# Side-chain mutations in a minibinder designed against Siphonobacter cytochrome c

The target was a cytochrome c from Siphonobacter, a member of a family of heme-bearing electron carriers. The site examined consisted mostly of loops, including a proline-rich stretch, with a few helical residues.

Target sequence: MNKTLLPLLGLVAALFVGTDASAQSKTDPPAEIKALLEKNICLTCHKVNERLVGPAYTDVAKKKYKPEQIVELIYKPKPSNWPGYPPMAPMTQVPKEDAMKIAKWIVSLNAPAKKK

Starting 65-residue minibinder: GEEERREAMRRILLMALEYIEREFPPEERRREGVRTYESYMRVFGEYMTEEALREIDEYMRRVLQ

In silico complex, binder last:
Amino acid sequence: MNKTLLPLLGLVAALFVGTDASAQSKTDPPAEIKALLEKNICLTCHKVNERLVGPAYTDVAKKKYKPEQIVELIYKPKPSNWPGYPPMAPMTQVPKEDAMKIAKWIVSLNAPAKKK
Amino acid sequence: GEEERREAMRRILLMALEYIEREFPPEERRREGVRTYESYMRVFGEYMTEEALREIDEYMRRVLQ
């Protein structure tokens, strides 16, 4: 009775906590980027690799925008670029530095080998 | 959290409808506004408050009718 509950907790904690956080997938945002996406309310409408309200970020990356173009689209969305999706609201509250970091990360999703 | 996400959903939808009002010609504006509302509501609808739904409906009636 004294020790049986503790083994279950230890097993769960050992398997997943440390390895999932930062290095599992190139499509998972790094911790800094994830924090920016959450701070700027991006994940309310976007997921990394599947559709939610807006396109997946991997689909945005397939458009091969330059980072500056993505920043501009964050502030001045062009709904005609995504006819099967509702328009994205202009996210004028996002700091330019945050938008640029997010945009560079999105672009990186389309460059598996060279990365730049 | 969840409460912050619901607030963002309300705000984002209203901002998207307002953007359509500004960016689209009048005839396309109504069509695109209705499509936007329906698309957002398919994802957000169960999370929208009655206050948010009322506010969105008022916007749709005044601007996109």

Nothing was measured experimentally; all structures and binding effects were computational predictions. Each round mutated the working design, the best binder so far, and was judged against it.

## 1. M9R, E32W and M48F

The starting binder had no reliable pose, so Met9, Glu32 and Met48 had no assignable contacts. The calculation favored their replacement, and the variant became the working design. Trp32, in helix 2, packed against target Pro79 and Pro87, while Arg9 grazed target Thr44 and Phe48 made no stable contact. A broad indole suits proline rings and may have anchored the pose, although it was not tested alone.

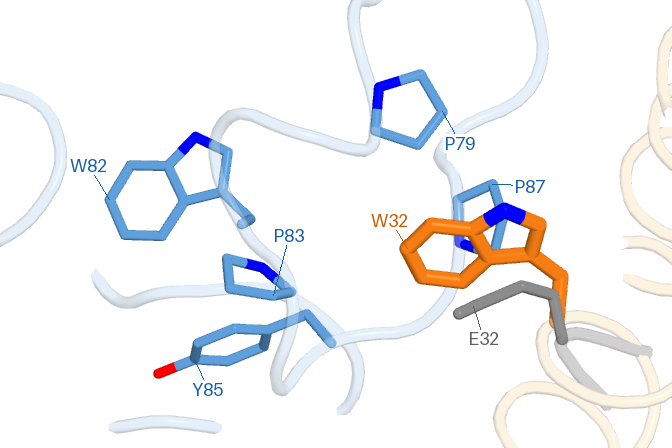
E32W near target Pro79, Trp82 and Pro87, with the old side chain gray, the new one orange and the target blue. These views use one predicted model apiece and draw its polar contacts as dashes; only those that persist from model to model count as bonds in the text.

## 2. I20E, Y40W and R61Y

Binder Ile20 rested on target Pro87 and Tyr40 on target Cys45 and Val53, while Arg61 had no steady partner. The combination was strongly disfavored and was discarded. No dependable pose remained, possibly because of a charge beside proline or an oversized ring at position 40.

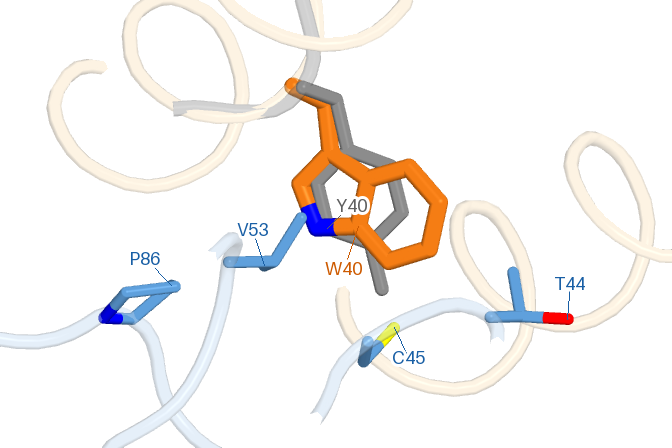
Y40W with target Thr44, Cys45, Val53 and Pro86.

## 3. I12L and I20V

In helix 1, Ile12 packed against target Ile41 and Thr44, and Ile20 against target Pro87. The calculation was essentially indifferent, and the working design stood. In a shifted pose, Leu12 met target Thr44 and Met91, and Val20 kept Pro87. Binder Trp32 lost target Pro79 while binder Phe44 gained target Cys45, so gains and losses may have cancelled.

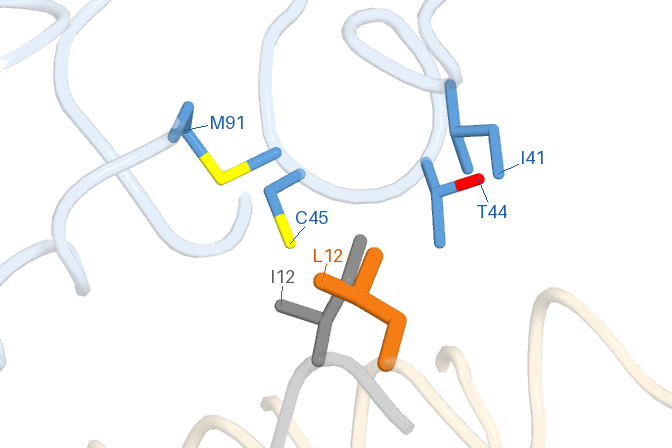
I12L with target Ile41, Thr44, Cys45 and Met91.

## 4. Y40A and L53V

Binder Tyr40 covered target Cys45 and Val53; binder Leu53, in helix 3, had no lasting target contact. This pair was heavily disfavored and was dropped. The binder could no longer be placed reliably, most plausibly because alanine removed the ring's packing surface.

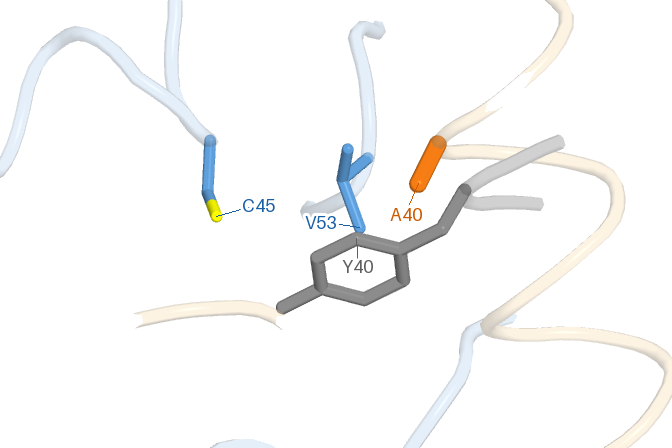
Y40A with target Cys45 and Val53.

## 5. I12L, L13F and S39T

Binder Ile12 lay against target Ile41 and Thr44, Ser39 met target Pro86, and Leu13 had no consistent partner. Strongly favored by the calculation, these mutations were all carried forward. Leu12 kept both neighbors and added target Cys45 and Met91, while Thr39 added target Val53, perhaps through its extra methyl group. Phe13 made no steady contact. Since I12L had also appeared in neutral round 3, it could not be assumed to explain the gain.

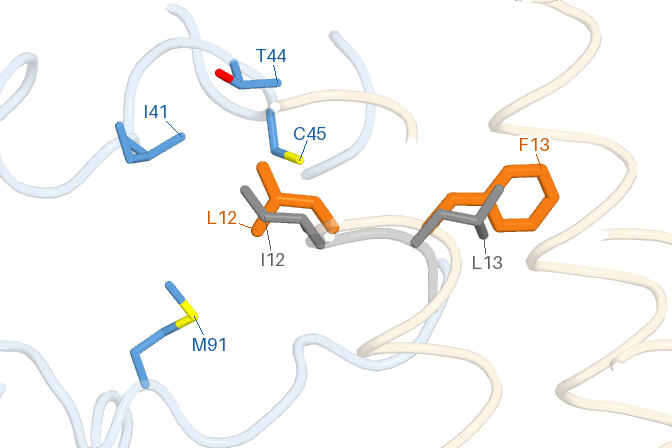
I12L and L13F with target Ile41, Thr44, Cys45 and Met91.

## 6. A16R and Y40D

Binder Ala16 only brushed target Pro87 and Ala89, and Tyr40 now packed on target Val53. The calculation strongly disfavored the variant, which was not kept. Arg16 pressed against both of alanine's neighbors, but Asp40 scarcely reached Val53. Losing the ring and placing charges on a nonpolar surface probably outweighed the added packing.

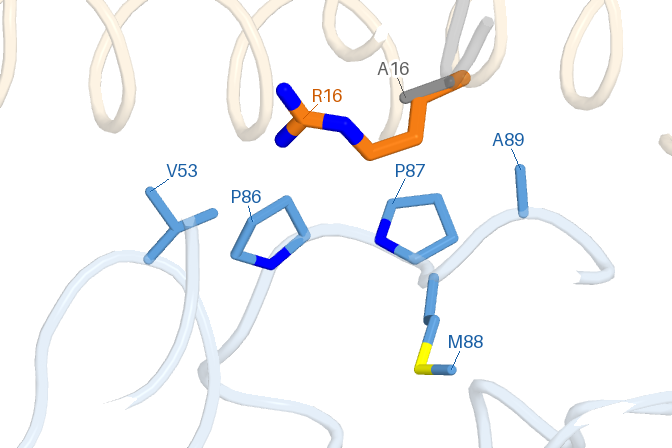
A16R with target Pro86, Pro87, Met88 and Ala89.

## 7. L12N and V43M

Binder Leu12 contacted target Ile41, Thr44, Cys45 and Met91, and Val43, in helix 2, contacted target Leu52 and Val53. The mutations were sharply disfavored and set aside. Asn12 merely skimmed Thr44, and Met43 retained only Leu52. A short polar amide seemed a poor substitute for leucine on this largely hydrophobic patch.

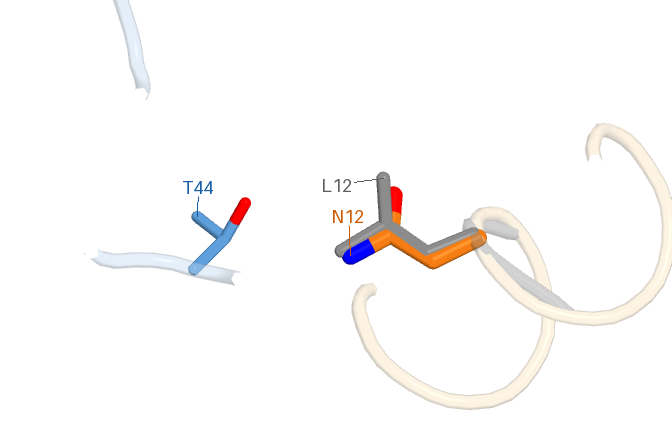
L12N with target Thr44.

## 8. Y19L and F24M

Tyr19, in helix 1, spanned target Pro87, Met88, Ala89 and Pro90, and the binder's loop residue Phe24 sat on target Pro79. Replacing both rings was strongly disfavored, so both stayed. Leu19 lost Pro87 and only grazed the others, whereas Met24 kept Pro79 and added Pro87. This pointed to loss of the broad tyrosine face as the likelier cost.

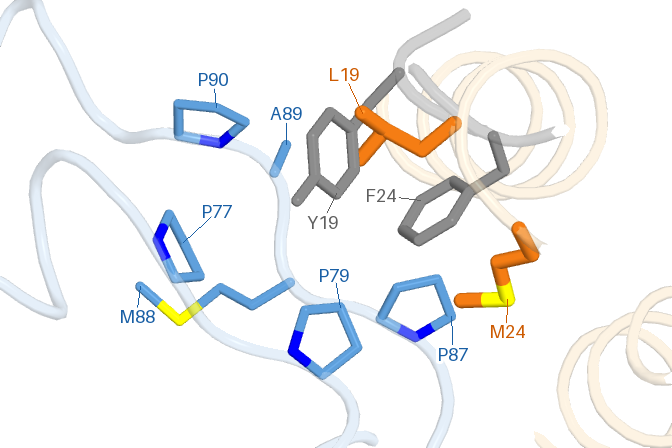
Y19L and F24M with target Pro79 and Pro87 through Pro90.

## 9. R11I and Y40Q

Binder Arg11 lightly touched target Gln93, and Tyr40 rested on target Val53. The calculation heavily disfavored the pair, leaving the working design unchanged. No credible pose emerged. Glutamine is uncharged, so if position 40 was responsible, avoiding a charge was not enough to replace tyrosine.

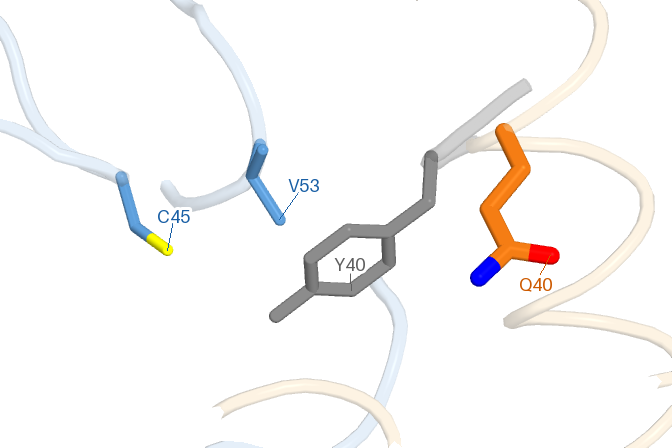
Y40Q with target Cys45 and Val53.

## 10. A16I and Y40E

Binder Ala16 sat at the edge of contact with target Pro87 and Ala89, while Tyr40 lay on target Val53. The variant was strongly disfavored and abandoned. Its pose could not be resolved. Isoleucine may have crowded the target loop, and glutamate offered little to a valine side chain.

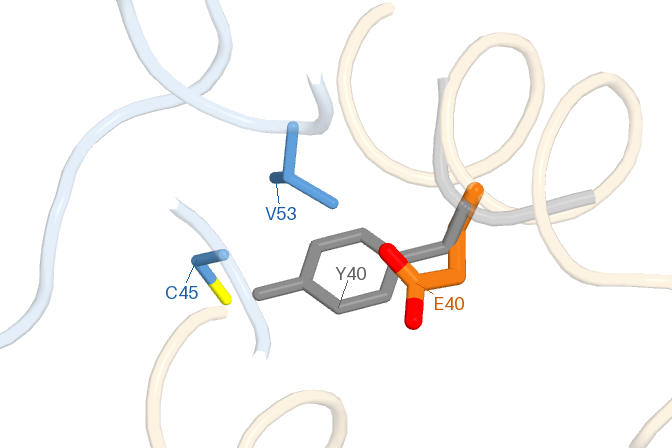
Y40E with target Cys45 and Val53.

## 11. R9Y, M15R and I20E

Along helix 1, Arg9 grazed target Thr44, Met15 packed on target Ala89, and Ile20 on target Pro87. These mutations were also strongly disfavored, and none was retained. Tyr9 packed on Thr44 and Glu20 stayed on Pro87, but Arg15 made no stable contact, and binder Tyr19 lost target Pro87 and Met88. The new charges may have loosened the helix from the nonpolar loop.

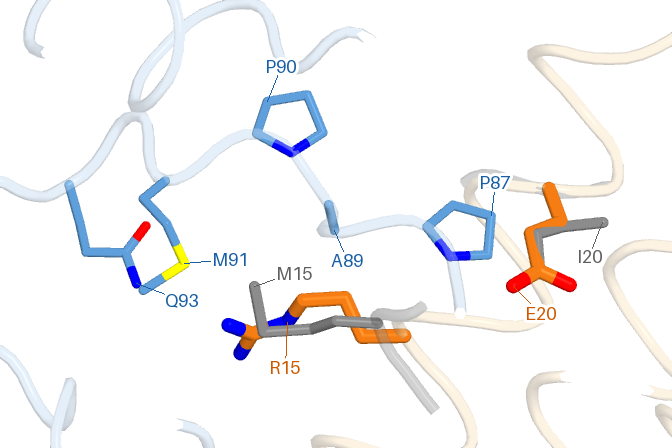
M15R and I20E with target Pro87, Ala89, Pro90 and Met91.

## 12. L12I, R42K and V43H

Binder Leu12 occupied the patch around target Ile41, Arg42 lay near the like-charged target Arg51, and Val43 met target Leu52 and Val53. The variant was neither favored nor disfavored, and was not adopted. Ile12 kept only Ile41, His43 kept only Leu52, and Lys42 had no steady contact. Relief of charge repulsion may have offset the reduced packing.

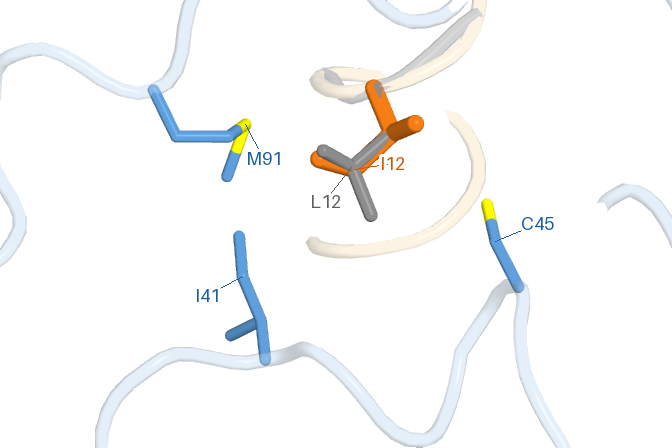
L12I with target Ile41, Cys45 and Met91.

## 13. L53K and Y59R

Neither Leu53 nor Tyr59, both in binder helix 3, touched the target consistently. The calculation favored the pair, which entered the working design. Lys53 and Arg59 likewise made no steady contact, although binder Phe24 gained target Pro87. Any benefit was presumably indirect, as the mutated residues' contacts did not explain it.

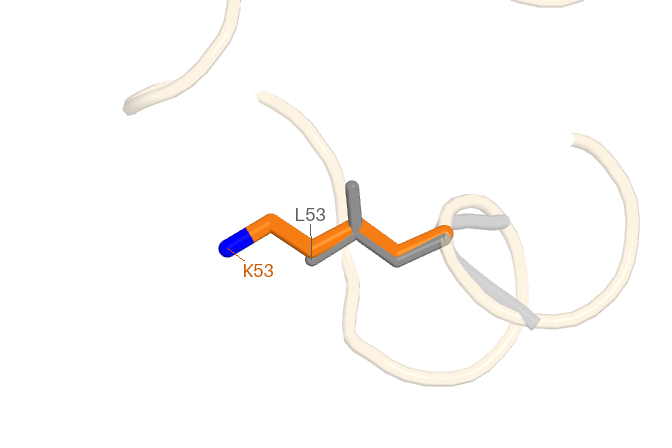
L53K, with no target residue close enough to be drawn.

## 14. L12R, A16L and F24L

Binder Leu12 packed on target Ile41, Thr44 and Cys45, Ala16 brushed target Pro87 and Ala89, and Phe24 bridged target Pro79 and Pro87. The set was heavily disfavored and rejected. No reliable pose survived. Charge on a hydrophobic patch, crowding at position 16 and loss of a ring were all plausible causes.

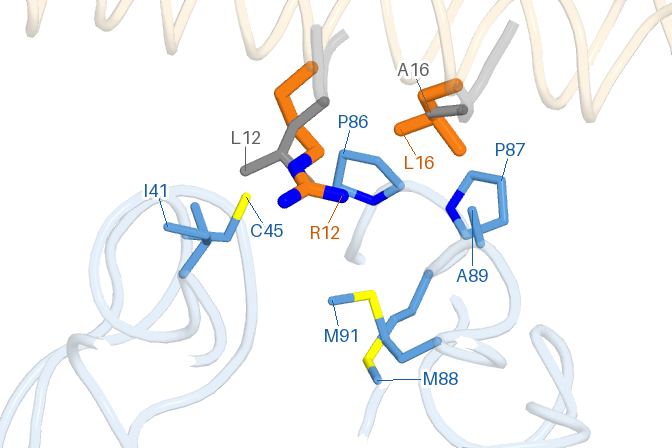
L12R and A16L with target Ile41, Cys45, Pro87, Ala89 and Met91.

## 15. V43I and F44Y

In helix 2, Val43 now touched only target Leu52, and Phe44 packed on target Thr44 and Val53. Both mutations were carried forward, the calculation having favored them together. Ile43 reached Leu52 and Val53. Tyr44 gave up Val53 but kept target Thr44 and hydrogen-bonded to its backbone, and binder Arg9 settled against the same threonine. The added methylene and hydroxyl may each have contributed.

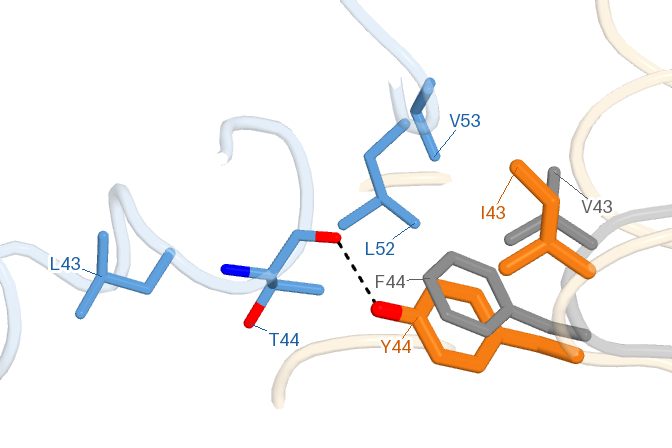
V43I and F44Y with target Leu43, Thr44, Leu52 and Val53.

## 16. T36K, I43F and Y44I

Binder Thr36 packed on target Pro86, Ile43 on target Leu52 and Val53, and Tyr44 hydrogen-bonded to target Thr44. The calculation strongly disfavored this variant, and it was discarded. The pose shifted, taking Lys36 to target Pro83, Phe43 to Arg51 and Ile44 to Val53. Binder Leu12 lost target Ile41 and Thr44, and new contacts from binder Arg9 and Phe13 apparently did not compensate.

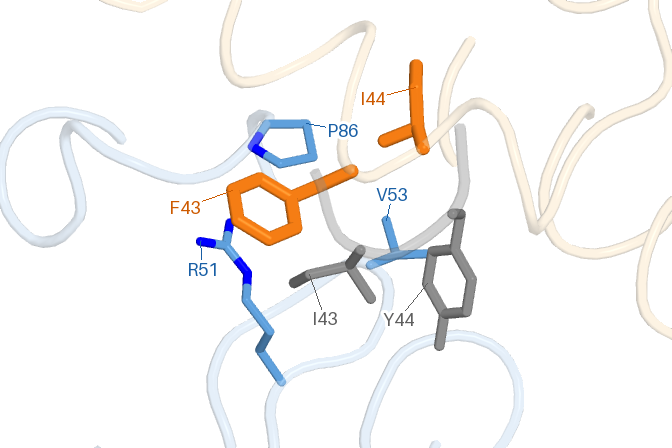
I43F and Y44I with target Arg51, Val53 and Pro86.

## What the target wants from a binder

The best design came from round 15 and carried M9R, I12L, L13F, E32W, S39T, V43I, F44Y, M48F, L53K and Y59R. It was strongly favored over the start, with a confidently predicted interface.

Final sequence: GEEERREARRRLFLMALEYIEREFPPEERRRWGVRTYETYMRIYGEYFTEEAKREIDERMRRVLQ

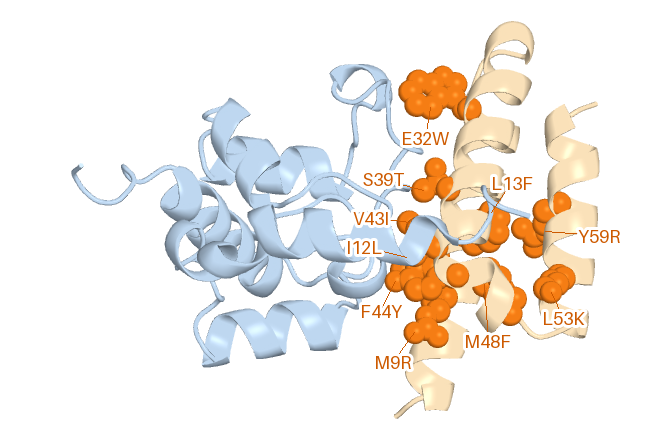
The final complex, with the target pale blue, the binder pale orange and side chains that differ from the start as orange spheres.

The predictions favored a largely nonpolar binding face. Aromatic rings at binder positions 19, 24 and 32 covered target Pro79 and Pro87, with Tyr19 extending to Pro90 and hydrophobic Met15 and Ile20 alongside. Position 12 suited leucine or isoleucine against the patch around target Ile41. On helix 2, Arg35, Thr36 and Thr39 lined target Pro86, while Thr39, Tyr40 and Ile43 gathered around target Val53. Binder Tyr44 added a hydrogen bond to the target backbone.

The predictions argued against replacing Tyr40, enlarging Ala16, putting polar or charged residues at position 12, and adding charges at positions 15 and 20. Because mutations were always tested in combination, these preferences remained inferences, best supported at position 40, where every variant lacking tyrosine was strongly disfavored.